The target is a carrier domain-containing protein from Burkholderiales, and the sequence used here may be just one domain of it. The binding site is a largely hydrophobic patch of helix and loop, with a serine and several acidic side chains around it. The binder is a 118-residue nanobody, numbered sequentially along its chain rather than by an antibody convention.

Target sequence: MTTVHTQGIEQLRHWLESRNKEGVEITDDLDLIEARLVDSLSFVEFIYIISEASGQEVDPENLDLEKLKTLRAIAQTYF

Starting nanobody: QVKLEESGGGLVQAGGSLRLSCAASGSIKGIVIMGWFRQAPGKEREFVADIILAFGLPYYADSVKGRFTIYRDNYKNTVYLQMNSLKPEDTAVYYCNARGLFPPGGYWGQGTQVTVSS

Here is the predicted structure of the unmutated complex.
């Protein structure tokens, strides 16, 4: 499996799978927002999970959409 | 603490328009999303529209798509809901909601009544 292997990213994958009602394949390059795995109602929980899983603060004042769209980008930025 | 101040509600004929405003003040730098929920008598509060402030990225409930438009001001502390083609089904108390990492669920306004007569 060609997935990001950082220890904390598995927590984020689990959270995304719990929301994956349509059963789409969650690859490292899937646009999580276009796929509707993350929307405005879940966005705050999404950034919270990233903070908890990575141990790094996701700064609400410096959010960058391109760094939050995919598991690959999230891993490279926060993990 | 964040204070949310809603305005713009009222009574309007079906087919008409209203614009709601919600201004946030206080410790607003942690707010990520602002938007609107509504509650009709005897029903649960339901999502209407919100916007991720940093991205200007709006989201809408299916029941309002194409009729309602949410947008923010340049300072990202006020959101507007332009409500066109209003229907009696849109009658509700509209609540502003502002969300960030804390507190869970965010902050709520006291609500503004929108009444659409047939």
């Amino acid at each position: 499996m060609t997935t990001v292997h950082t220890q904390g990213i598995e927590q984020l994958r689990h959270w995304l799978e719990s929301r994956n009602k349509e059963g789409v394949e969650i690859t490292d390059d899937l646009d999580l927002i276009e796929a509707r795995l993350v929307d405005s109602l879940s966005f705050v929980e999404f950034i919270y999970i990233i903070s908890e899983a990575s141990g790094q603060e996701v700064d609400p004042e410096n959010l960058d959409l391109e760094k939050l769209k995919t598991l690959r980008a999230i891993a490279q930025t926060y993990f | 603490q964040v204070k949310l101040e809603e305005s713009g509600g009222g009574l309007v004929q079906a087919g008409g328009s209203l614009r709601l405003s919600c201004a946030a003040s206080g410790s607003i730098k942690g707010i990520v999303i602002m938007g609107w929920f509504r509650q009709a008598p005897g029903k649960e509060r339901e999502f209407v529209a919100d916007i991720i402030l940093a991205f200007g990225l709006p989201y809408y409930a299916d029941s309002v798509k194409g009729r309602f438009t949410i947008y923010r001001d340049n300072y990202k502390n006020t959101v507007y809901l332009q409500m066109n083609s209003l229907k009696p089904e849109d009658t509700a108390v509209y609540y502003c909601n502002a969300r960030g990492l804390f507190p869970p669920g965010g902050y709520w306004g006291q609500g503004t009544q929108v009444t659409v007569s047939s």

All structures and changes in binding described here come from a model's prediction of each variant's interface, not from measurement.

At the outset, the binder's Val32, Ile33, Ile52 and Phe55 gather around target Phe43, while its Asp50 and Arg99 hydrogen-bond to target Ser40. Each variant mutates the baseline, the best design so far, and is compared with it.

R99S + L101W is strongly disfavored by the calculation. In the baseline's CDR3, Arg99 bonds to the backbone of target Ser40, and Leu101 rests against target Ile47 and Tyr48. The variant yields no reliable bound structure. Serine may be too short for the bond, or tryptophan too bulky for the helix surface.

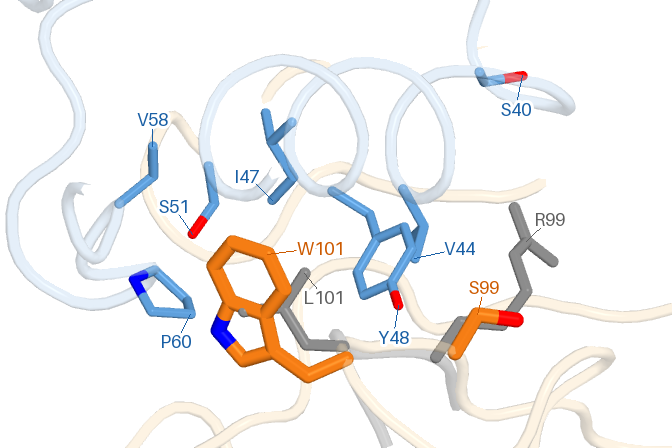
R99S + L101W near target Ser40, Ile47 and Tyr48, with old side chains in gray, new ones in orange and target residues in blue. In every panel, a dashed line is a polar contact in that particular model; the text counts only contacts that most of the models share.

The calculation disfavors D50H + F55L. In CDR2, Leu55 keeps the partners of phenylalanine, target Phe43, Leu63, Asp64 and Leu65, but His50 only grazes target Ser40 and Leu41 where aspartate made a hydrogen bond. Binder Arg99 also loses its bond and binder Ile33 its packing. Although binder Val32 gains contacts, the disruption around the target serine plausibly outweighs them.

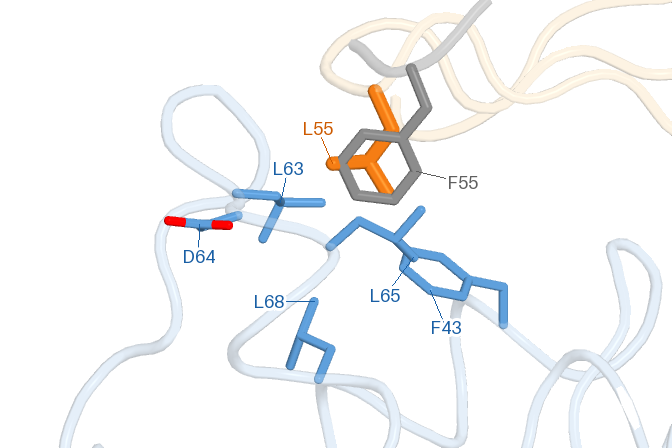
F55L beside target Phe43, Leu63, Asp64 and Leu65.

G30F + Y59R is disfavored. Phe30 in CDR1 packs on target Pro60, which glycine hardly reached. Arg59 in CDR2 trades tyrosine's packing on target Asp39 and Ser40 for a hydrogen bond to Ser40 and contact with Leu41. Binder Ile52 gains target Ser40, but binder Ile33 leaves target Phe43, so the new contacts may come at the expense of central packing.

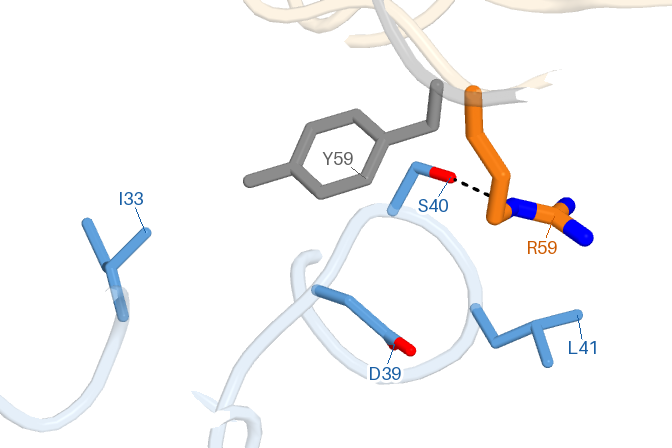
Y59R near target Asp39, Ser40 and Leu41.

With D50S + L101F, the calculation goes heavily against the variant. Binder Ser50 still bonds to target Ser40, and binder Phe101 adds target Pro60 to leucine's partners, Ile47 and Tyr48. Binder Val32 gains packing too. These contacts do not explain the setback, though serine lacks the charge that can make aspartate a strong hydrogen-bond acceptor.

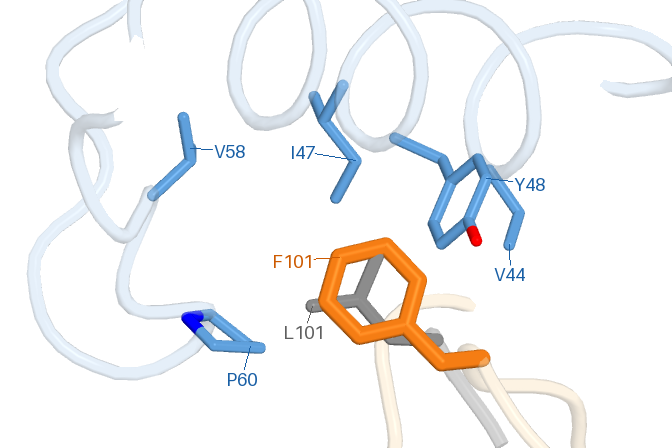
L101F near target Ile47, Tyr48 and Pro60.

K29R + V32L, both in CDR1, is favored by the calculation. Arg29 lies against target Glu61, as lysine did. Leu32 retains valine's contacts with target Phe43 and Pro60 and adds Val44, while binder Ile52 picks up target Ser40. The longer leucine may fill the hydrophobic surface better, although the mutations are not tested separately. Both enter the baseline.

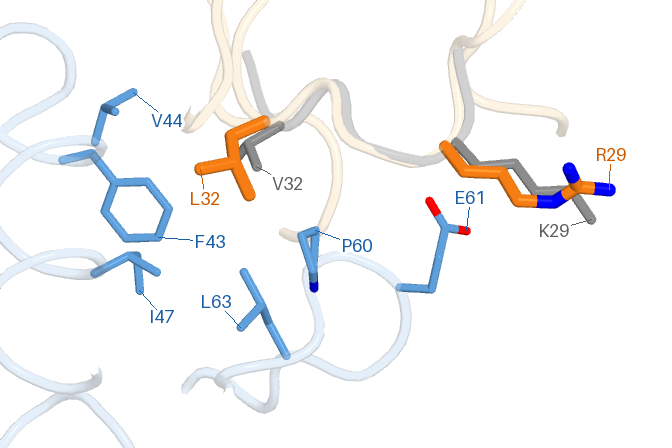
K29R + V32L with target Phe43, Val44, Pro60 and Glu61.

D50L + I52E is disfavored by a wide margin, and the model cannot place it with confidence. Leucine cannot make the bond from binder Asp50 to target Ser40, and glutamate puts a charge where binder Ile52 packed on target Ser40 and Phe43. Either mismatch in polarity could be responsible.

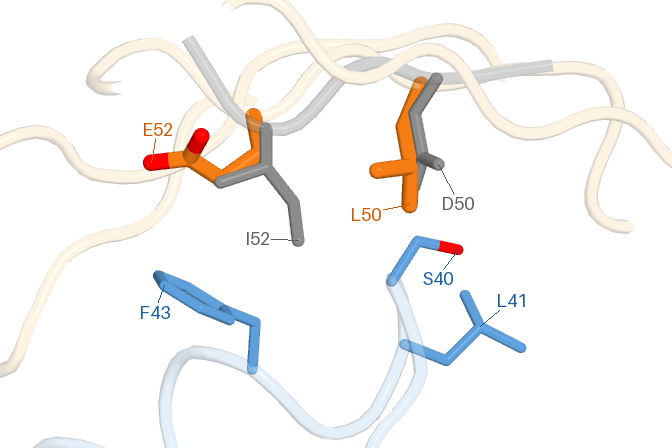
D50L + I52E near target Ser40, Leu41 and Phe43.

The calculation strongly disfavors A54M + F55V in CDR2. In this baseline, Ala54 touches target Leu63, and Phe55 spans target Phe43, Leu63, Asp64, Leu65 and Leu68. Met54 finds no lasting partner, and Val55 keeps only Leu65. Valine seems too small to cover the surface that the ring occupied.

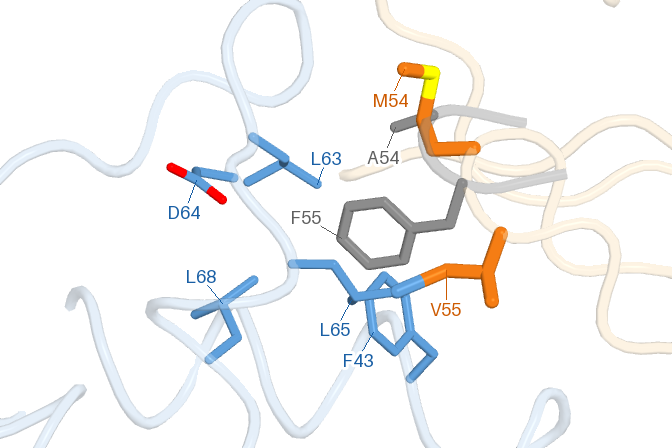
A54M + F55V beside target Phe43, Leu63, Leu65 and Leu68.

D50E + L57V, also in CDR2, is sharply disfavored. Glu50 preserves the bond to target Ser40, but Val57 loses leucine's contact with target Leu65. Binder Ile52 slips off target Ser40, while binder Arg29 gains a salt bridge to target Glu61. Lengthening the acid or shortening the hydrophobic side chain may each spoil the fit.

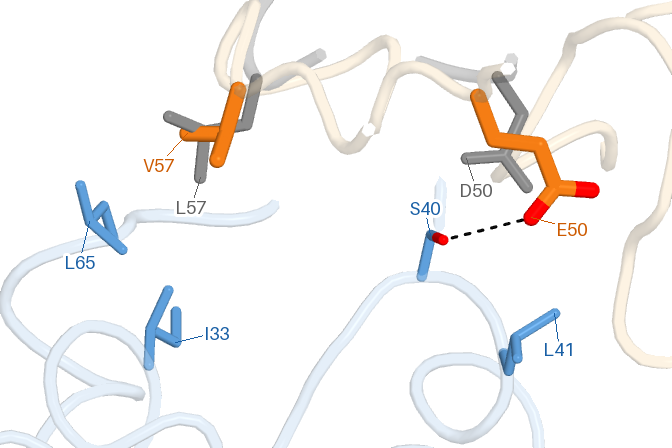
D50E + L57V with target Ser40, Leu41 and Leu65.

For I33V + F55T, the result is again strongly disfavored. Binder Val33 keeps target Phe43 but gives up Ser40, as does binder Ile52. Small, polar Thr55 merely brushes target Leu63 and Leu65. The loss of the ring's broad packing is the likelier cause, and a salt bridge from binder Arg29 to target Glu61 does not make up for it.

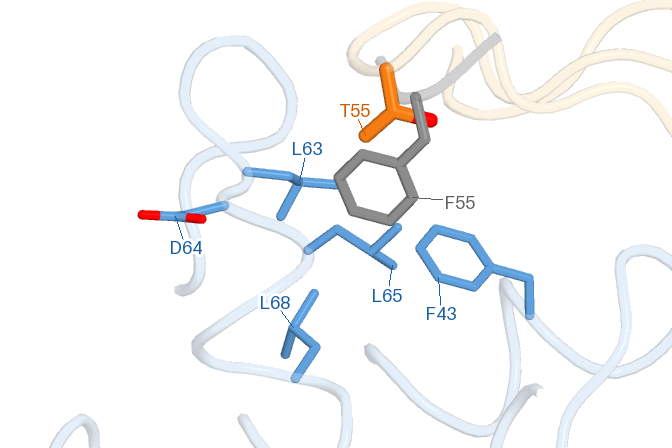
F55T beside target Phe43, Leu63, Leu65 and Leu68.

I52L + F55Y is heavily disfavored by the calculation, with no dependable binding arrangement. Both original side chains pack on target Phe43, and both mutations look conservative. Leucine branches differently from isoleucine, however, and tyrosine adds a hydroxyl that is costly to bury without a partner. At least one of these positions appears sensitive to such details.

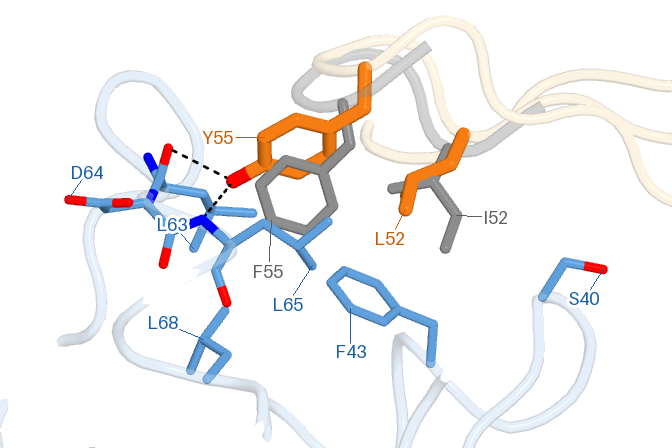
I52L + F55Y near target Ser40, Phe43 and Leu65.

The calculation disfavors L32V + L101F. Binder Val32 keeps target Phe43, Val44 and Pro60 and even adds Ile47, while binder Phe101 keeps target Ile47 and Tyr48. The visible losses lie at target Ser40, where the binder's Ile52 packing and Arg99 bond disappear. The mutations may therefore alter how the whole nanobody sits.

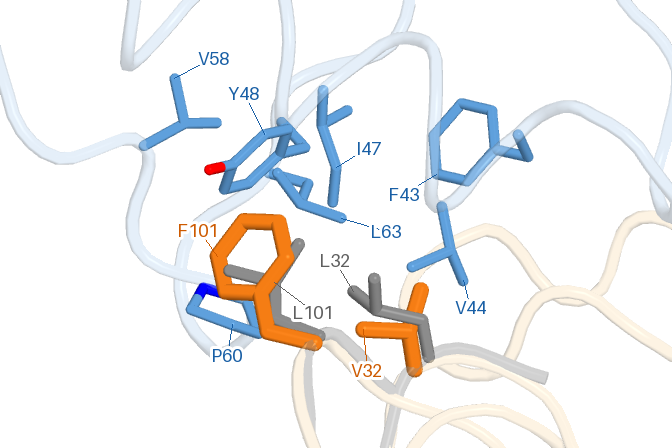
L32V + L101F with target Phe43, Val44, Ile47, Tyr48 and Pro60.

R29E + L57E is disfavored, and by a large amount. Binder Glu29 remains against target Glu61, now setting one negative charge beside another. Binder Glu57 no longer holds target Leu65. Repulsion and lost hydrophobic contact are both reasonable explanations on this acidic target.

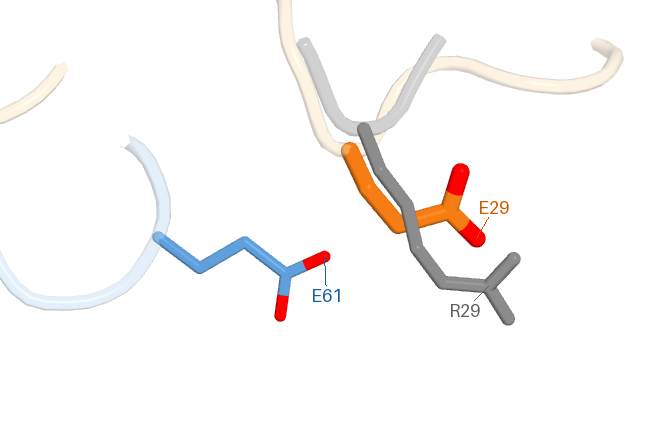
R29E beside target Glu61.

The calculation favors L57I + P103Y. Binder Ile57 packs on target Leu65, as leucine did, and Tyr103 in CDR3, like the proline before it, has no persistent contact with the target. Elsewhere, binder Arg29 forms a salt bridge with target Asp59. The benefit may be indirect, through loop shape or orientation, and cannot be assigned to either mutation. The baseline takes on both.

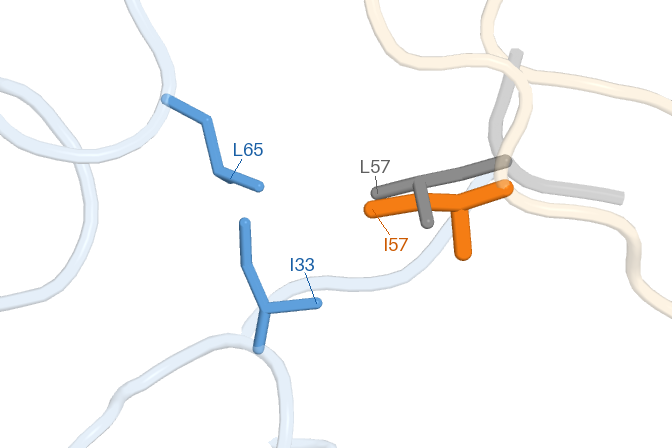
L57I near target Ile33 and Leu65.

G30P + I57L is disfavored. The baseline's Gly30 makes a backbone hydrogen bond to target Glu61, whereas proline, which has no amide hydrogen, only packs on target Pro60 and Glu61. Binder Leu57 shifts from target Leu65 to target Ile33. The Arg29 salt bridge is lost, and binder Leu32 leaves target Phe43 and Val44, suggesting that CDR1 is displaced.

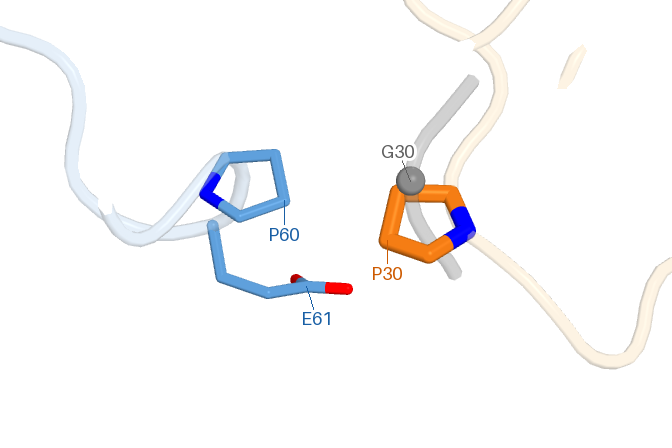
G30P beside target Pro60 and Glu61.

L32T + I33M is strongly disfavored by the calculation and gives no trustworthy complex. In this baseline, Leu32 covers target Phe43, Val44, Ile47 and Pro60, and binder Ile33 meets target Ser40 and Phe43. A small polar threonine and a long flexible methionine may be poor substitutes at so central a location.

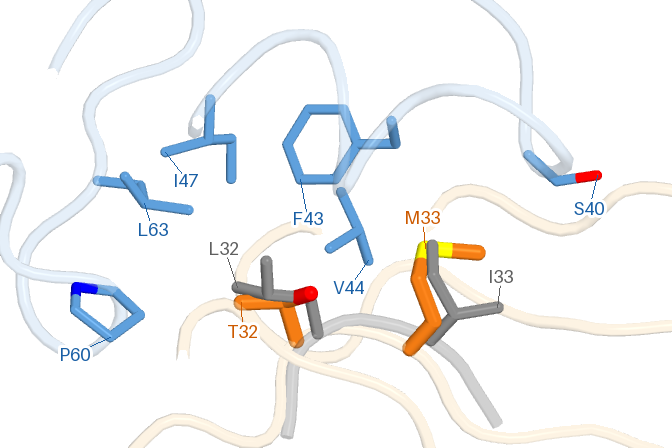
L32T + I33M near target Ser40, Phe43, Val44, Ile47 and Pro60.

I33V + G100A is neither favored nor disfavored. Binder Val33 keeps target Phe43 while losing Ser40, and Ala100 in CDR3 skims target Val44, much as glycine did. Binder Arg99 loses its bond to the target backbone at no evident net cost, which suggests that this bond is dispensable here.

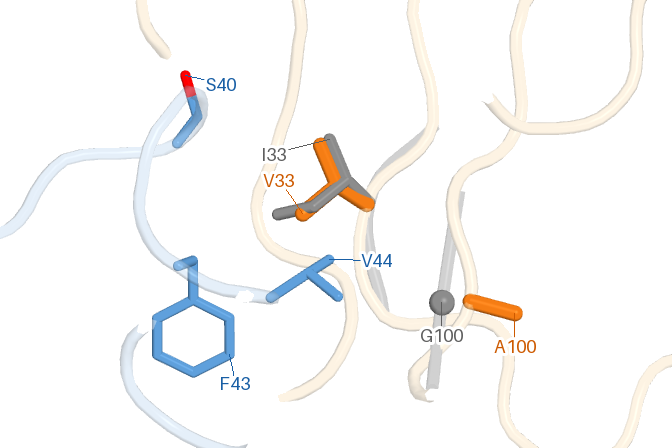
I33V + G100A with target Ser40, Phe43 and Val44.

The calculation is likewise indifferent to I33V + R99K, and the baseline stands. Binder Val33 again packs only on target Phe43. Binder Lys99 lightly touches target Ser40, Leu41 and Val44 without arginine's hydrogen bond. A long, positive side chain seems to suffice. The repeated tolerance of Val33 also points to threonine as the main problem in I33V + F55T.

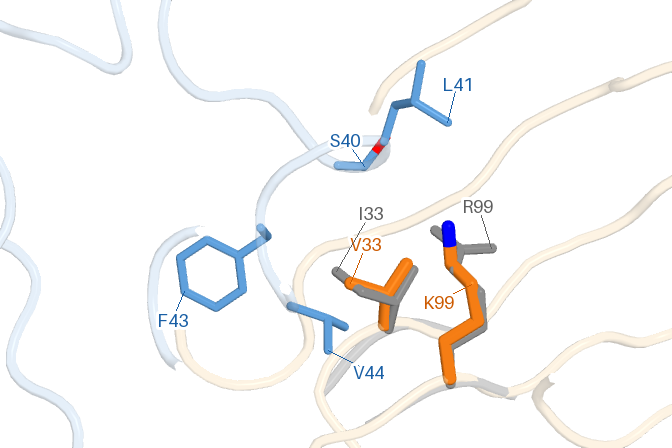
I33V + R99K near target Ser40, Leu41, Phe43 and Val44.

G30R + F55V is heavily disfavored. Binder Arg30 only grazes target Pro60, and glycine's backbone bond to target Glu61 is gone. Binder Val55 once more retains just target Leu65, and binder Ile52 loses target Ser40. The result fits a need for a broad side chain at position 55, though losing the glycine may contribute.

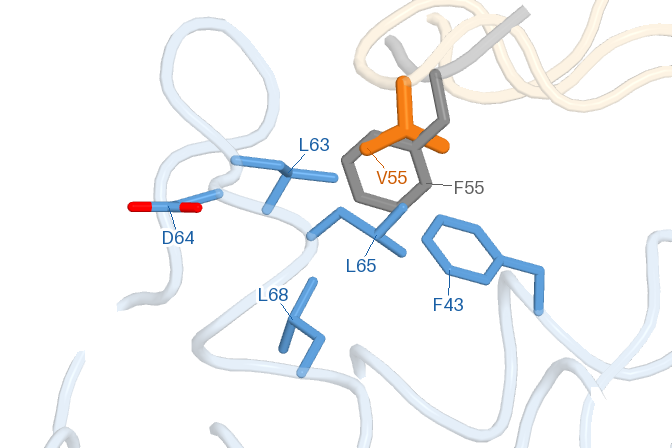
F55V beside target Phe43, Leu63, Leu65 and Leu68.

The calculation strongly disfavors L32V + I57L, which restores the starting residues at both positions. Binder Val32 keeps target Phe43 and Ile47 but loses Val44 and Pro60, and binder Leu57 falls out of steady contact. The Arg29 salt bridge goes too, as does the packing of binder Ile52 on target Ser40 and binder Phe55 on target Leu68. Leu32 and Ile57 appear, as a pair, to support contacts well beyond their own.

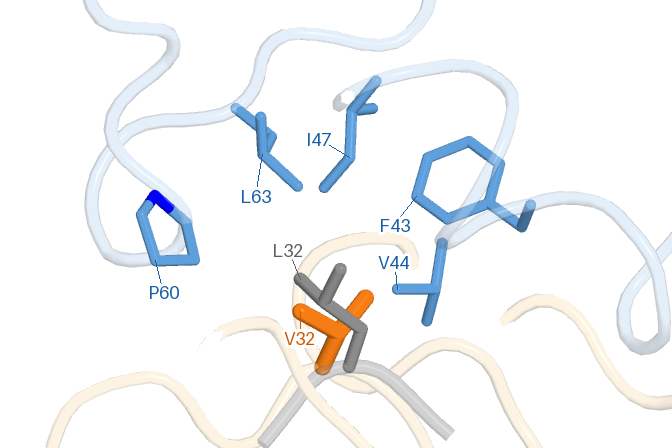
L32V near target Phe43, Val44, Ile47 and Pro60.

The best design overall carries K29R + V32L + L57I + P103Y. It is favored over the starting nanobody, and its predicted interface is of moderate confidence.

Final nanobody: QVKLEESGGGLVQAGGSLRLSCAASGSIRGILIMGWFRQAPGKEREFVADIILAFGIPYYADSVKGRFTIYRDNYKNTVYLQMNSLKPEDTAVYYCNARGLFYPGGYWGQGTQVTVSS

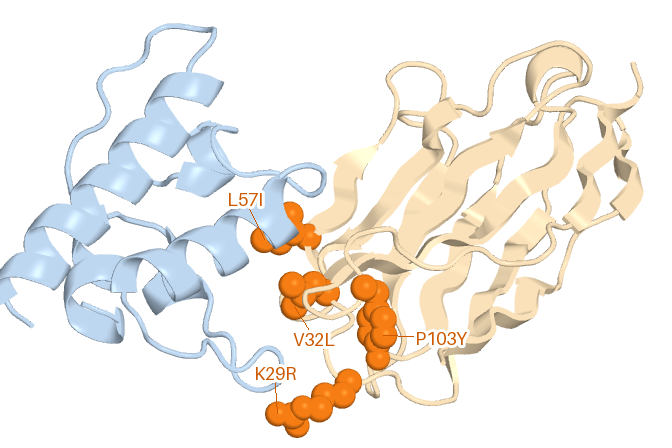
The final complex, with the target in pale blue, the binder in pale orange and the side chains that differ from the start as orange spheres.

Against this target, the predictions favor a binder that surrounds Phe43 with well-fitted hydrophobic side chains. Binder Leu32 extends that cover toward target Val44, Ile47 and Pro60, while binder Phe55 and Ile57 carry it toward target Leu65. Isoleucine is preferred at binder position 52, and position 33 accepts isoleucine or valine. Leucine at 101 suits target Ile47 and Tyr48, where no aromatic replacement appears in a favored variant.

At the polar margins, the predictions favor binder Asp50 bonding to target Ser40, with Tyr59 alongside and either arginine or lysine at 99. The target's acidic Asp59 and Glu61 are best met by a positive residue at binder position 29, with glycine at 30. Tyr103 is retained without an evident contact role.

The calculation argues against small or polar residues at binder position 55, negative charge facing the acidic loop or the hydrophobic patch, and replacement of Asp50, even by residues that keep its hydrogen bond. Because all the mutations come in pairs, these preferences for individual positions remain inferences.